# Fitting an antibody to a charged, partly nonpolar surface

How can a binder pair with scattered charges while also covering nonpolar side chains and exposed backbone? That is the problem posed by a site on the sulfate adenylyltransferase subunit 1 domain protein of Mycobacteroides abscessus.

Target sequence: MDASRGDLIASLDVPDPVSELDGTVCWLADKPLKAGARLLLKHGTRTVPAIIGALVERFDEQNLSADPAPESLELNDIGQISIRLAEAISVDEYVDDRTAGSFLLIDPSSGNTLAAGLVGNALRAVELNRA

Starting antibody Fv: VH: EVQLVQSGAEVKKPGASVKVSCKASGYTFEDDDIYWVRQAPGQGLEWIGEIKPDYGYTNFNEKFKSRATLTVDTSTSTAYLELSSLRSEDTAVYYCARDGPFDYWGQGTLVTVSS VL: DIQMTQSPSSLSASVGDRVTITCKASQNTKYIHAWFQQKPGKAPKGLIYSATRLQSGVPSRFSGSGSGTDFTLTISSLQPEDFATYYCQQINVNSDTFGQGTKVEIK

Backbone model:
């Protein structure tokens, strides 16, 4: 009787899996984030190994501007980063789906949360990125 | 000034183990990962693995995973590479580097494996 | 595994020449692409990280470019101290891969 319900779930559109994504993160750890950091990305029930490819921007709250190509993200910094995953995952941009568009960065040894993140470029989406 | 100073050259026989040290200074040791790379005579660079000094988490090149051990002693700001079951093809200069990324390198440690 | 192929494997050049070294990755990645200089008997020295960003203290005659699979190191005006072997590197989640090296010799 419920084969149609199972078929409906299987027919729902899910994003094609990606092994690379961009995200806006708030850095929550005392240890600075630098390019090349290896850590875990947690999205929904999936936790996958990841590497931080680039620090693209850091939001400067005092000047309502973005600092391009920062050397690090420090505690409470908000920044745009690029991420490569060891396994592909299905994500949506946060502006399209709040649940499917959020993630955590996790310290692989301690299990501590290093950052909260939003898929896409939330700095530009809420922007604040003006000329 | 950031420095990574490695232990001296080693001569080993096949089947033995070697432990190379890398003492860091000039920065907060726990803030940056330590990479280990080797270079056989006349050859290019080969990644061995990395260690996160704050919690001791390691990641290895699969080639070395069964024979390499990476550790740290945060009280002395020192990282260690131990390579076991040595073979003649393990003869190389072994380097540590700070992942910032790779902005500072140790001077290298020659390990010679010969019967 | 990602393979990195450098071209050329060696070259001869004169002081003042523009030198270009290329590195091709076997897979398209957006990620950390680095360039290193190594002189005989010395440890490698970082030049470029994240494909285009100059390491601190590296002269501005060095530049990096490229994306996807194709990356280039350029020395705009070769100096006597630039005769060395140059390596590219790609850092991926589970592996780091170096190119085989390019030796730059004095003509």
């Amino acid at each position: 009787m419920d084969a149609s319900r199972g078929d409906l779930i299987a027919s729902l559109d899910v994003p094609d899996p990606v092994s690379e994504l961009d995200g806006t993160v708030c850095w929550l750890a005392d240890k600075p984030l630098k390019a090349g950091a290896r850590l875990l990305l947690k999205h929904g029930t999936r936790t996958v190994p990841a590497i931080i490819g680039a620090l693209v921007e850091r939001f400067d709250e005092q000047n309502l501007s973005a600092d391009p190509a920062p050397e690090s993200l420090e505690l409470n910094d908000i920044g745009q980063i690029s991420i490569r995953l060891a396994e592909a995952i299905s994500v949506d941009e946060y502006v399209d789906d709040r649940t499917a568009g959020s993630f955590l960065l996790i310290d692989p040894s301690s299990g501590n949360t290093l950052a909260a993140g939003l898929v896409g470029n939330a700095l530009r989406a809420v922007e604040l990125n003006r000329a | 000034e950031v420095q990574l100073v490695q232990s001296g050259a080693e001569v080993k026989k096949p089947g033995a183990s070697v432990k190379v040290s890398c003492k860091a200074s000039g920065y907060t040791f726990e803030d940056d990962d330590i990479y280990w790379v080797r270079q056989a005579p006349g050859q290019g660079l080969e990644w061995i693995g990395e260690i996160k000094p704050d919690y001791g988490y390691t990641n290895f090149n699969e080639k070395f995973k069964s024979r390499a051990t990476l550790t740290v002693d945060t009280s002395t700001s020192t990282a260690y590479l131990e390579l076991s079951s040595l073979r003649s093809e393990d003869t190389a200069v072994y380097y540590c580097a700070r992942d910032g990324p790779f902005d500072y390198w140790g001077q290298g440690t020659l390990v010679t494996v010969s019967s | 595994d990602i393979q990195m192929t450098q071209s050329p494997s060696s070259l001869s050049a004169s002081v003042g020449d523009r030198v270009t070294i290329t590195c091709k990755a076997s897979q398209n990645t957006k990620y950390i692409h680095a360039w290193f200089q190594q002189k005989p008997g010395k440890a490698p020295k970082g030049l470029i990280y994240s494909a285009t960003r100059l390491q601190s203290g590296v002269p501005s005659r060095f530049s990096g470019s490229g994306s996807g699979t194709d990356f280039t190191l350029t020395i705009s005006s070769l100096q006597p101290e630039d005769f060395a072997t140059y390596y590219c590197q790609q850092i991926n989640v589970n592996s780091d891969t170096f190119g085989q090296g390019t030796k730059v010799e004095i003509k």

All structures here are computed, as is each verdict on whether a change strengthens, weakens or maintains binding. Numbering is sequential along each chain. Antibody residues are marked VH or VL, and unmarked residues belong to the target.

## Around Arg38 and the neighbouring strand

What happens when VL Ile91 changes to Lys? The mutant comes out ahead in the prediction and becomes the running best. Isoleucine rests against Ile51; lysine keeps that contact, reaches Gly36 and Arg38, and hydrogen-bonds to the Gly36 backbone. The added reach may outweigh placing a positive charge near Arg38.

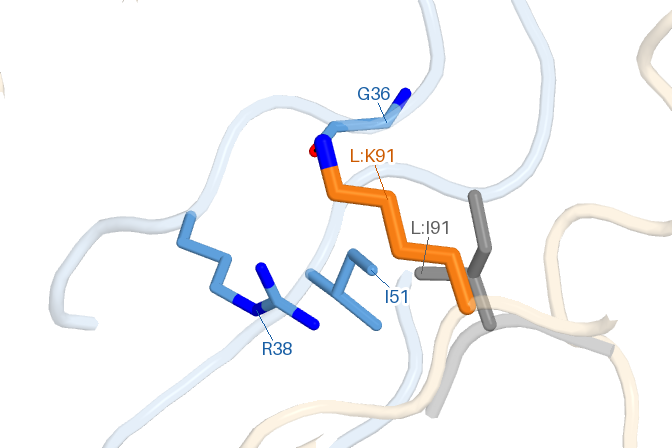
VL Ile91 to Lys beside Gly36, Arg38 and Ile51, with the old side chain gray, the new one orange and target residues blue. The close-ups each come from a single predicted structure, whose polar contacts are dashed; the text counts only contacts that most of the models share.

How does VH Lys52 to Ile fare? It is predicted to diminish binding. Lysine hydrogen-bonds to the Arg38 backbone and lies against Pro108, whereas isoleucine only grazes Lys31. The nearby VH Asp54 also loses its salt bridge to Lys31. A long side chain with a hydrogen-bond donor seems to suit this spot.

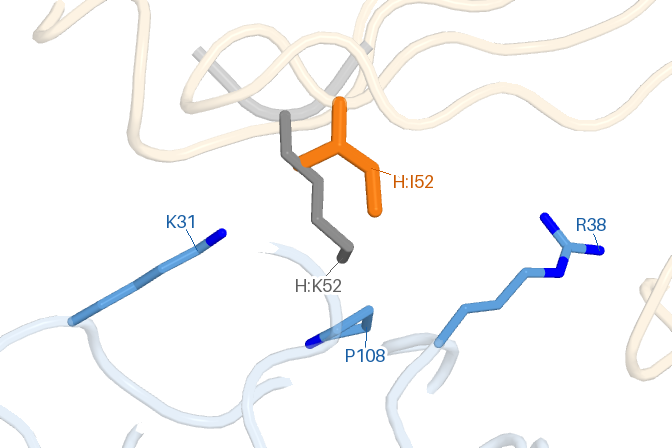
VH Lys52 to Ile, with Lys31, Arg38 and Pro108.

Does VL Ser50 to Thr make a difference? Predicted binding is about the same, and the running best stands. Serine's hydrogen bond to the Gly53 backbone gives way to faint contact with Ala35 and Gly53, suggesting that the bond contributes little.

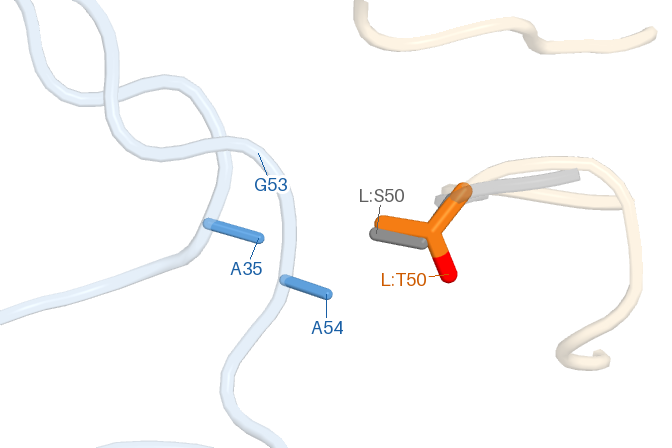
VL Ser50 to Thr, with Ala35, Gly53 and Ala54.

## The flanks of the site

What about VH Tyr57 to Trp together with VL Lys30 to Arg? The pair is predicted to boost binding, and both changes are kept. Tryptophan retains tyrosine's contacts with Pro108 and Ser109, and its larger ring also reaches Arg38. Arginine lies against Glu20, as lysine does. The broader ring is a plausible cause, but neither change is tested alone.

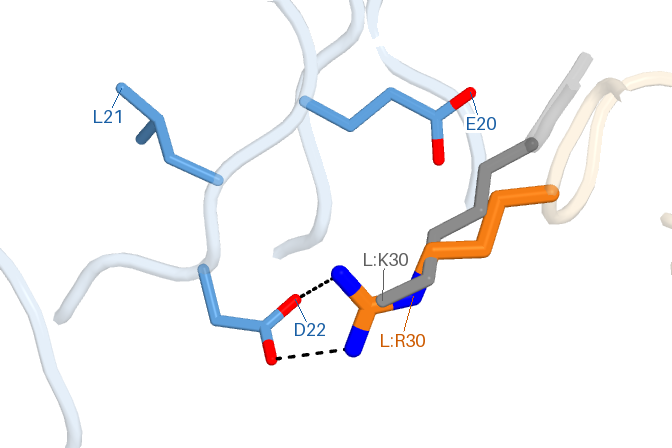
VL Lys30 to Arg, with Glu20, Leu21 and Asp22.

Where do VL Thr29 to Ala, VL Tyr31 to Asp and VL Asn94 to Asp lead? This mutant comes out ahead in the prediction and is the new running best. VL Tyr31 has no stable contact, while its replacement settles against Gly53 and Ala54 and hydrogen-bonds to Ser82 and the Ala54 backbone. The other positions only skim the target before and after. The new bonds may explain the gain, though the three changes share the credit.

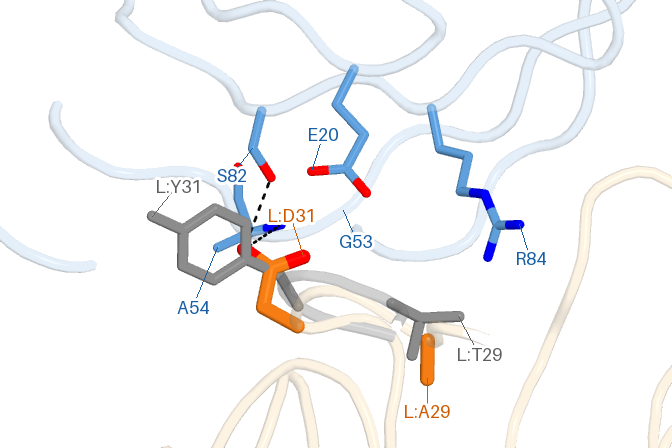
VL Tyr31 to Asp and VL Thr29 to Ala, with Glu20, Gly53, Ala54, Ser82 and Arg84.

## The CDR3 loops and their neighbours

What follows from VH Gly100 to Leu with VL Asp96 to Arg? Predicted binding falls sharply. Leucine merely brushes Ala35, much as glycine brushes Lys34. At VL position 96, a salt bridge to Arg38 becomes a meeting of two positive charges, the likelier source of the loss.

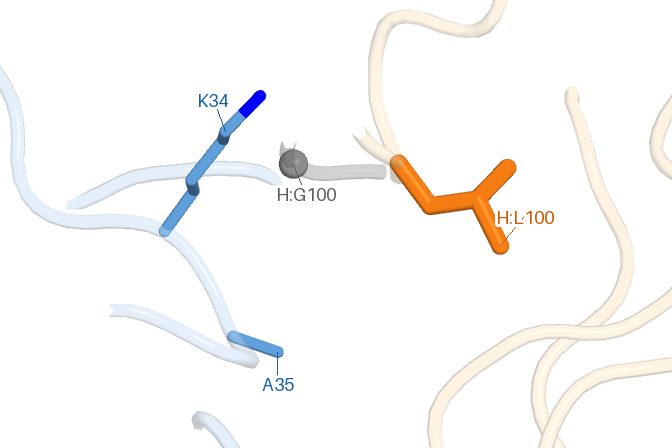
VH Gly100 to Leu, with Lys34 and Ala35.

And VL Lys91 to Phe with VL Asp96 to Thr? The mutant comes out far behind in the prediction. Phenylalanine keeps the Ile51 contact but gives up Gly36, and threonine offers Arg38 a neutral hydrogen bond in place of the salt bridge. Losing that charge pair may be costly, although the bulky ring could contribute.

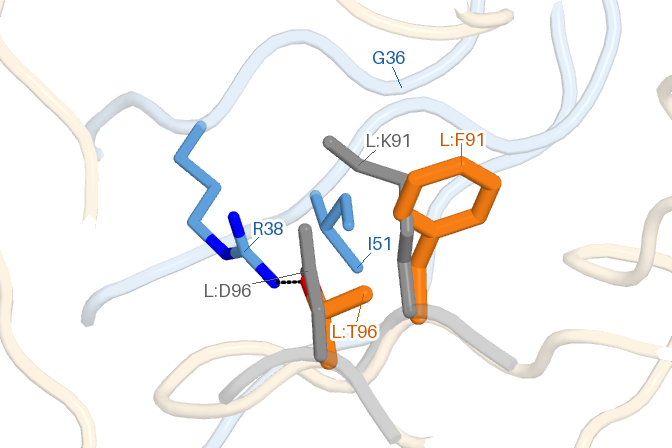
VL Lys91 to Phe and VL Asp96 to Thr, with Gly36, Arg38 and Ile51.

How do VH Arg98 to Lys, VL Arg53 to Val and VL Lys91 to Leu combine? They come out roughly level in the prediction and are not kept. VH position 98 stays positive near Lys34. Valine still meets Ala69 but loses arginine's hydrogen bond to the Leu55 backbone. Leucine holds Ile51, drops Gly36 and removes the like charge beside Arg38. Gains and losses may cancel, but lysine at VL position 91 appears replaceable in this setting.

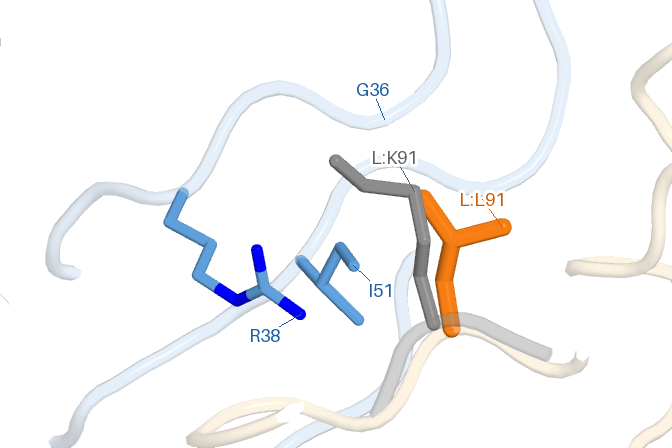
VL Lys91 to Leu, with Gly36, Arg38 and Ile51.

## CDR-H2 and the light-chain loops

What does VH Asp54 to Tyr do? It is predicted to diminish binding greatly. Aspartate forms a salt bridge with Lys31 despite sitting near Asp107, while tyrosine finds no lasting partner. VH Asp31 also leaves Pro32, and VH Trp57 leaves Arg38. The bridge may therefore help hold this side of the interface in place.

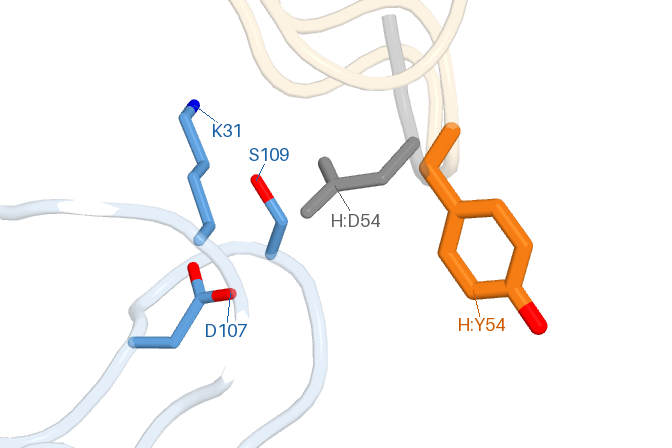
VH Asp54 to Tyr, with Lys31, Asp107 and Ser109.

What if VH Lys52 to Gly, VH Trp57 to Tyr and VL Asn92 to Asp come together? This mutant falls far behind in the prediction. Glycine loses lysine's hold on the Arg38 backbone and Pro108, and tyrosine keeps only Pro108 from tryptophan's contacts. Aspartate preserves a backbone hydrogen bond to Arg38 and adds a salt bridge to Arg84, apparently too little to offset the VH losses.

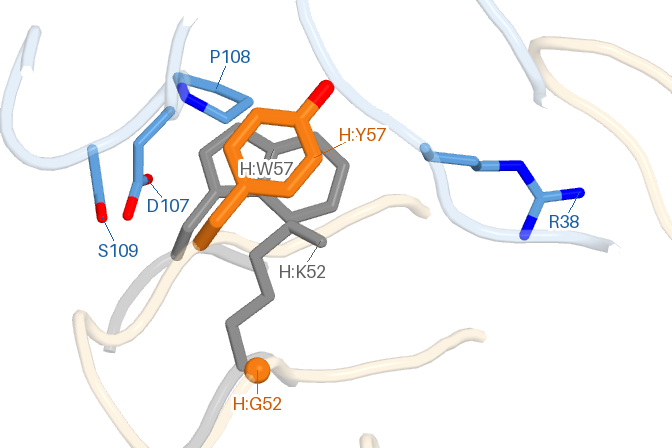
VH Trp57 to Tyr and VH Lys52 to Gly, with Arg38, Asp107, Pro108 and Ser109.

How about VH Tyr55 to Asn with VL Ile32 to Leu? Together they are predicted to boost binding, giving a new running best. Asparagine keeps tyrosine's Ser109 contact and trades Ser110 for a hydrogen bond to Asp107. Leucine covers Ile51 and Gly53, as isoleucine does, and extends to Arg84. Either the polar match or the wider packing could be responsible.

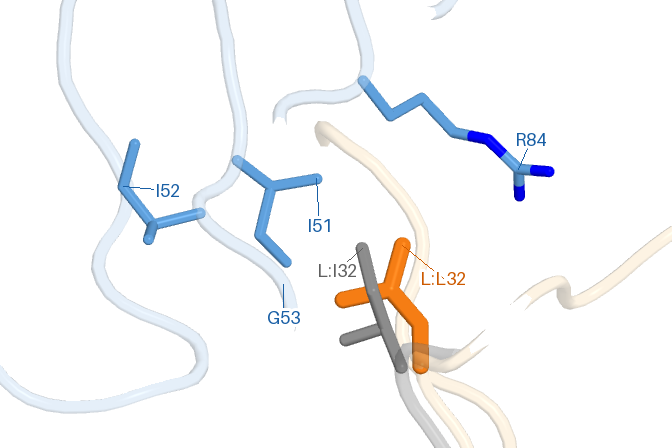
VL Ile32 to Leu, with Ile51, Ile52, Gly53 and Arg84.

What results from VH Trp57 to Ile, VL Ser50 to Gly and VL Asp94 to Glu? The prediction puts this mutant far behind. Isoleucine touches Pro108 and Ser109 but misses Arg38, glycine gives up serine's current contact with Ala54, and VL position 94 remains peripheral. VH Lys52 also shifts off Pro108. Reduced coverage at two spots may explain the drop.

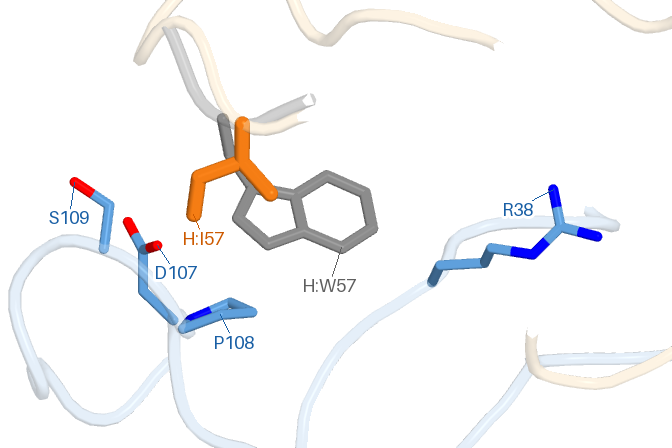
VH Trp57 to Ile, with Arg38, Asp107, Pro108 and Ser109.

Do VL Val93 to Thr and VL Asp94 to Ser matter? Predicted binding holds about steady, so the running best stays. Threonine, shaped much like valine, keeps the backbone hydrogen bond to Arg38 and most of the packing, exchanging Pro49 for Ile51. Serine, like aspartate, hardly reaches Arg38.

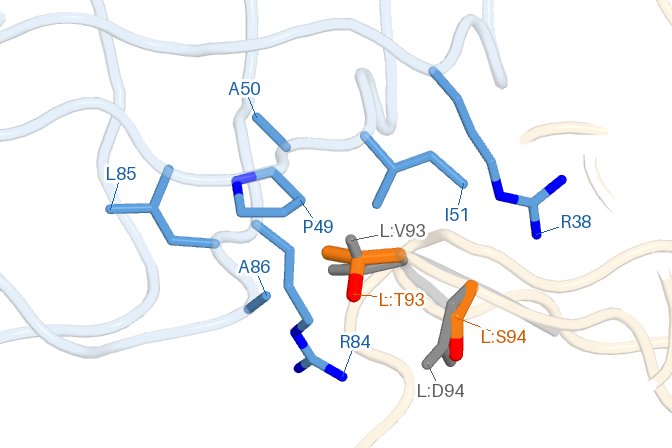
VL Val93 to Thr and VL Asp94 to Ser, with Arg38, Pro49 to Ile51 and Arg84 to Ala86.

What is the effect of VH Asp32 to Glu with VL Arg30 to Met? The pair comes out behind in the prediction. Glutamate preserves the salt bridge to Lys34. Arginine by now bridges to Glu20 and Asp22, whereas methionine lies against Gly53 and Ser82 to Arg84, and VL Asp31 loses its hold on Gly53 and Ala54. The new packing probably fails to repay these losses.

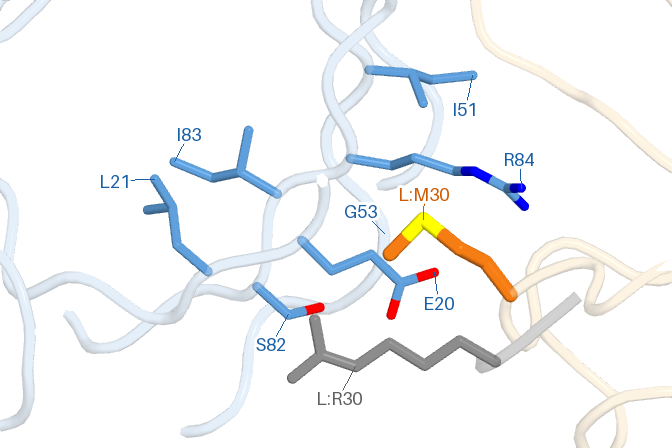
VL Arg30 to Met, with Glu20, Gly53, Ser82, Ile83 and Arg84.

How does VH Trp57 to Phe fare alongside VL Ser50 to Tyr? A large loss of binding is predicted. Phenylalanine retains Pro108 but loses Arg38 and Ser109, and VH Lys52 slips off Pro108. Tyrosine adds Ala35 to serine's Ala54 contact. The smaller VH ring is a likely cause, though crowding by tyrosine cannot be excluded.

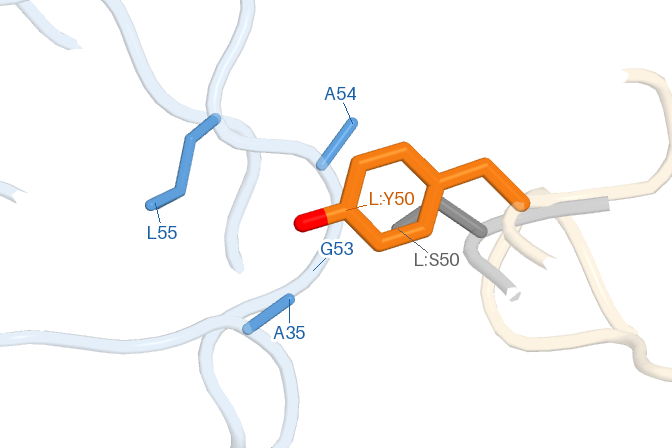
VL Ser50 to Tyr, with Ala35, Gly53, Ala54 and Leu55.

## What this target asks of a binder

The best design overall is the mutant that introduces VH Asn55 and VL Leu32. It comes out far ahead of the start in the prediction, with a confidently modelled interface.

Final sequence: VH: EVQLVQSGAEVKKPGASVKVSCKASGYTFEDDDIYWVRQAPGQGLEWIGEIKPDNGWTNFNEKFKSRATLTVDTSTSTAYLELSSLRSEDTAVYYCARDGPFDYWGQGTLVTVSS VL: DIQMTQSPSSLSASVGDRVTITCKASQNARDLHAWFQQKPGKAPKGLIYSATRLQSGVPSRFSGSGSGTDFTLTISSLQPEDFATYYCQQKNVDSDTFGQGTKVEIK

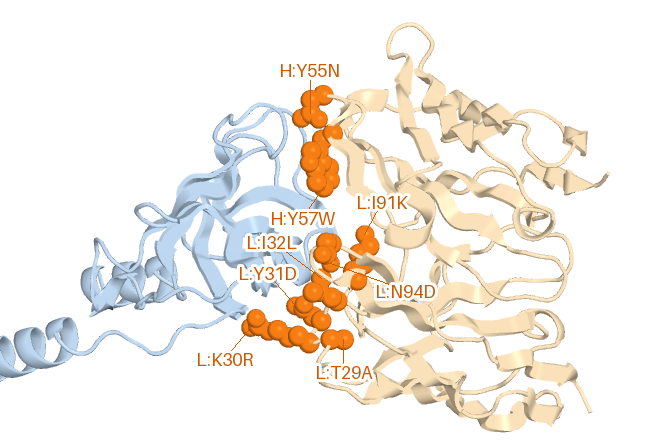
The final complex, with the target pale blue, the binder pale orange and side chains that differ from the start as orange spheres.

The predictions favor surrounding Arg38 with acids at VH Glu50 and VL Asp96, backbone hydrogen bonds from VL Asn92, VL Val93 and VL Ser95, and the long donor VH Lys52. They also favor opposite charges on the flanks: VH Asp54 for Lys31, an acid at VH position 32 for Lys34, and VL Arg30 for Glu20 and Asp22.

Packing in the favored design comes from the broad VH Trp57 across Arg38, Pro108 and Ser109, with VL Leu32 and VL Lys91 against Ile51. Small polar side chains, VL Asp31 and VH Asn55, add hydrogen bonds. Most of these assignments rest on grouped changes or modelled contacts alone.

Threonine appears tolerated at VL positions 50 and 93. The predictions argue against removing the charge from VH Asp54, VL Asp96 or VL Arg30, shortening VH Lys52, or shrinking VH Trp57, even when new contacts appear elsewhere.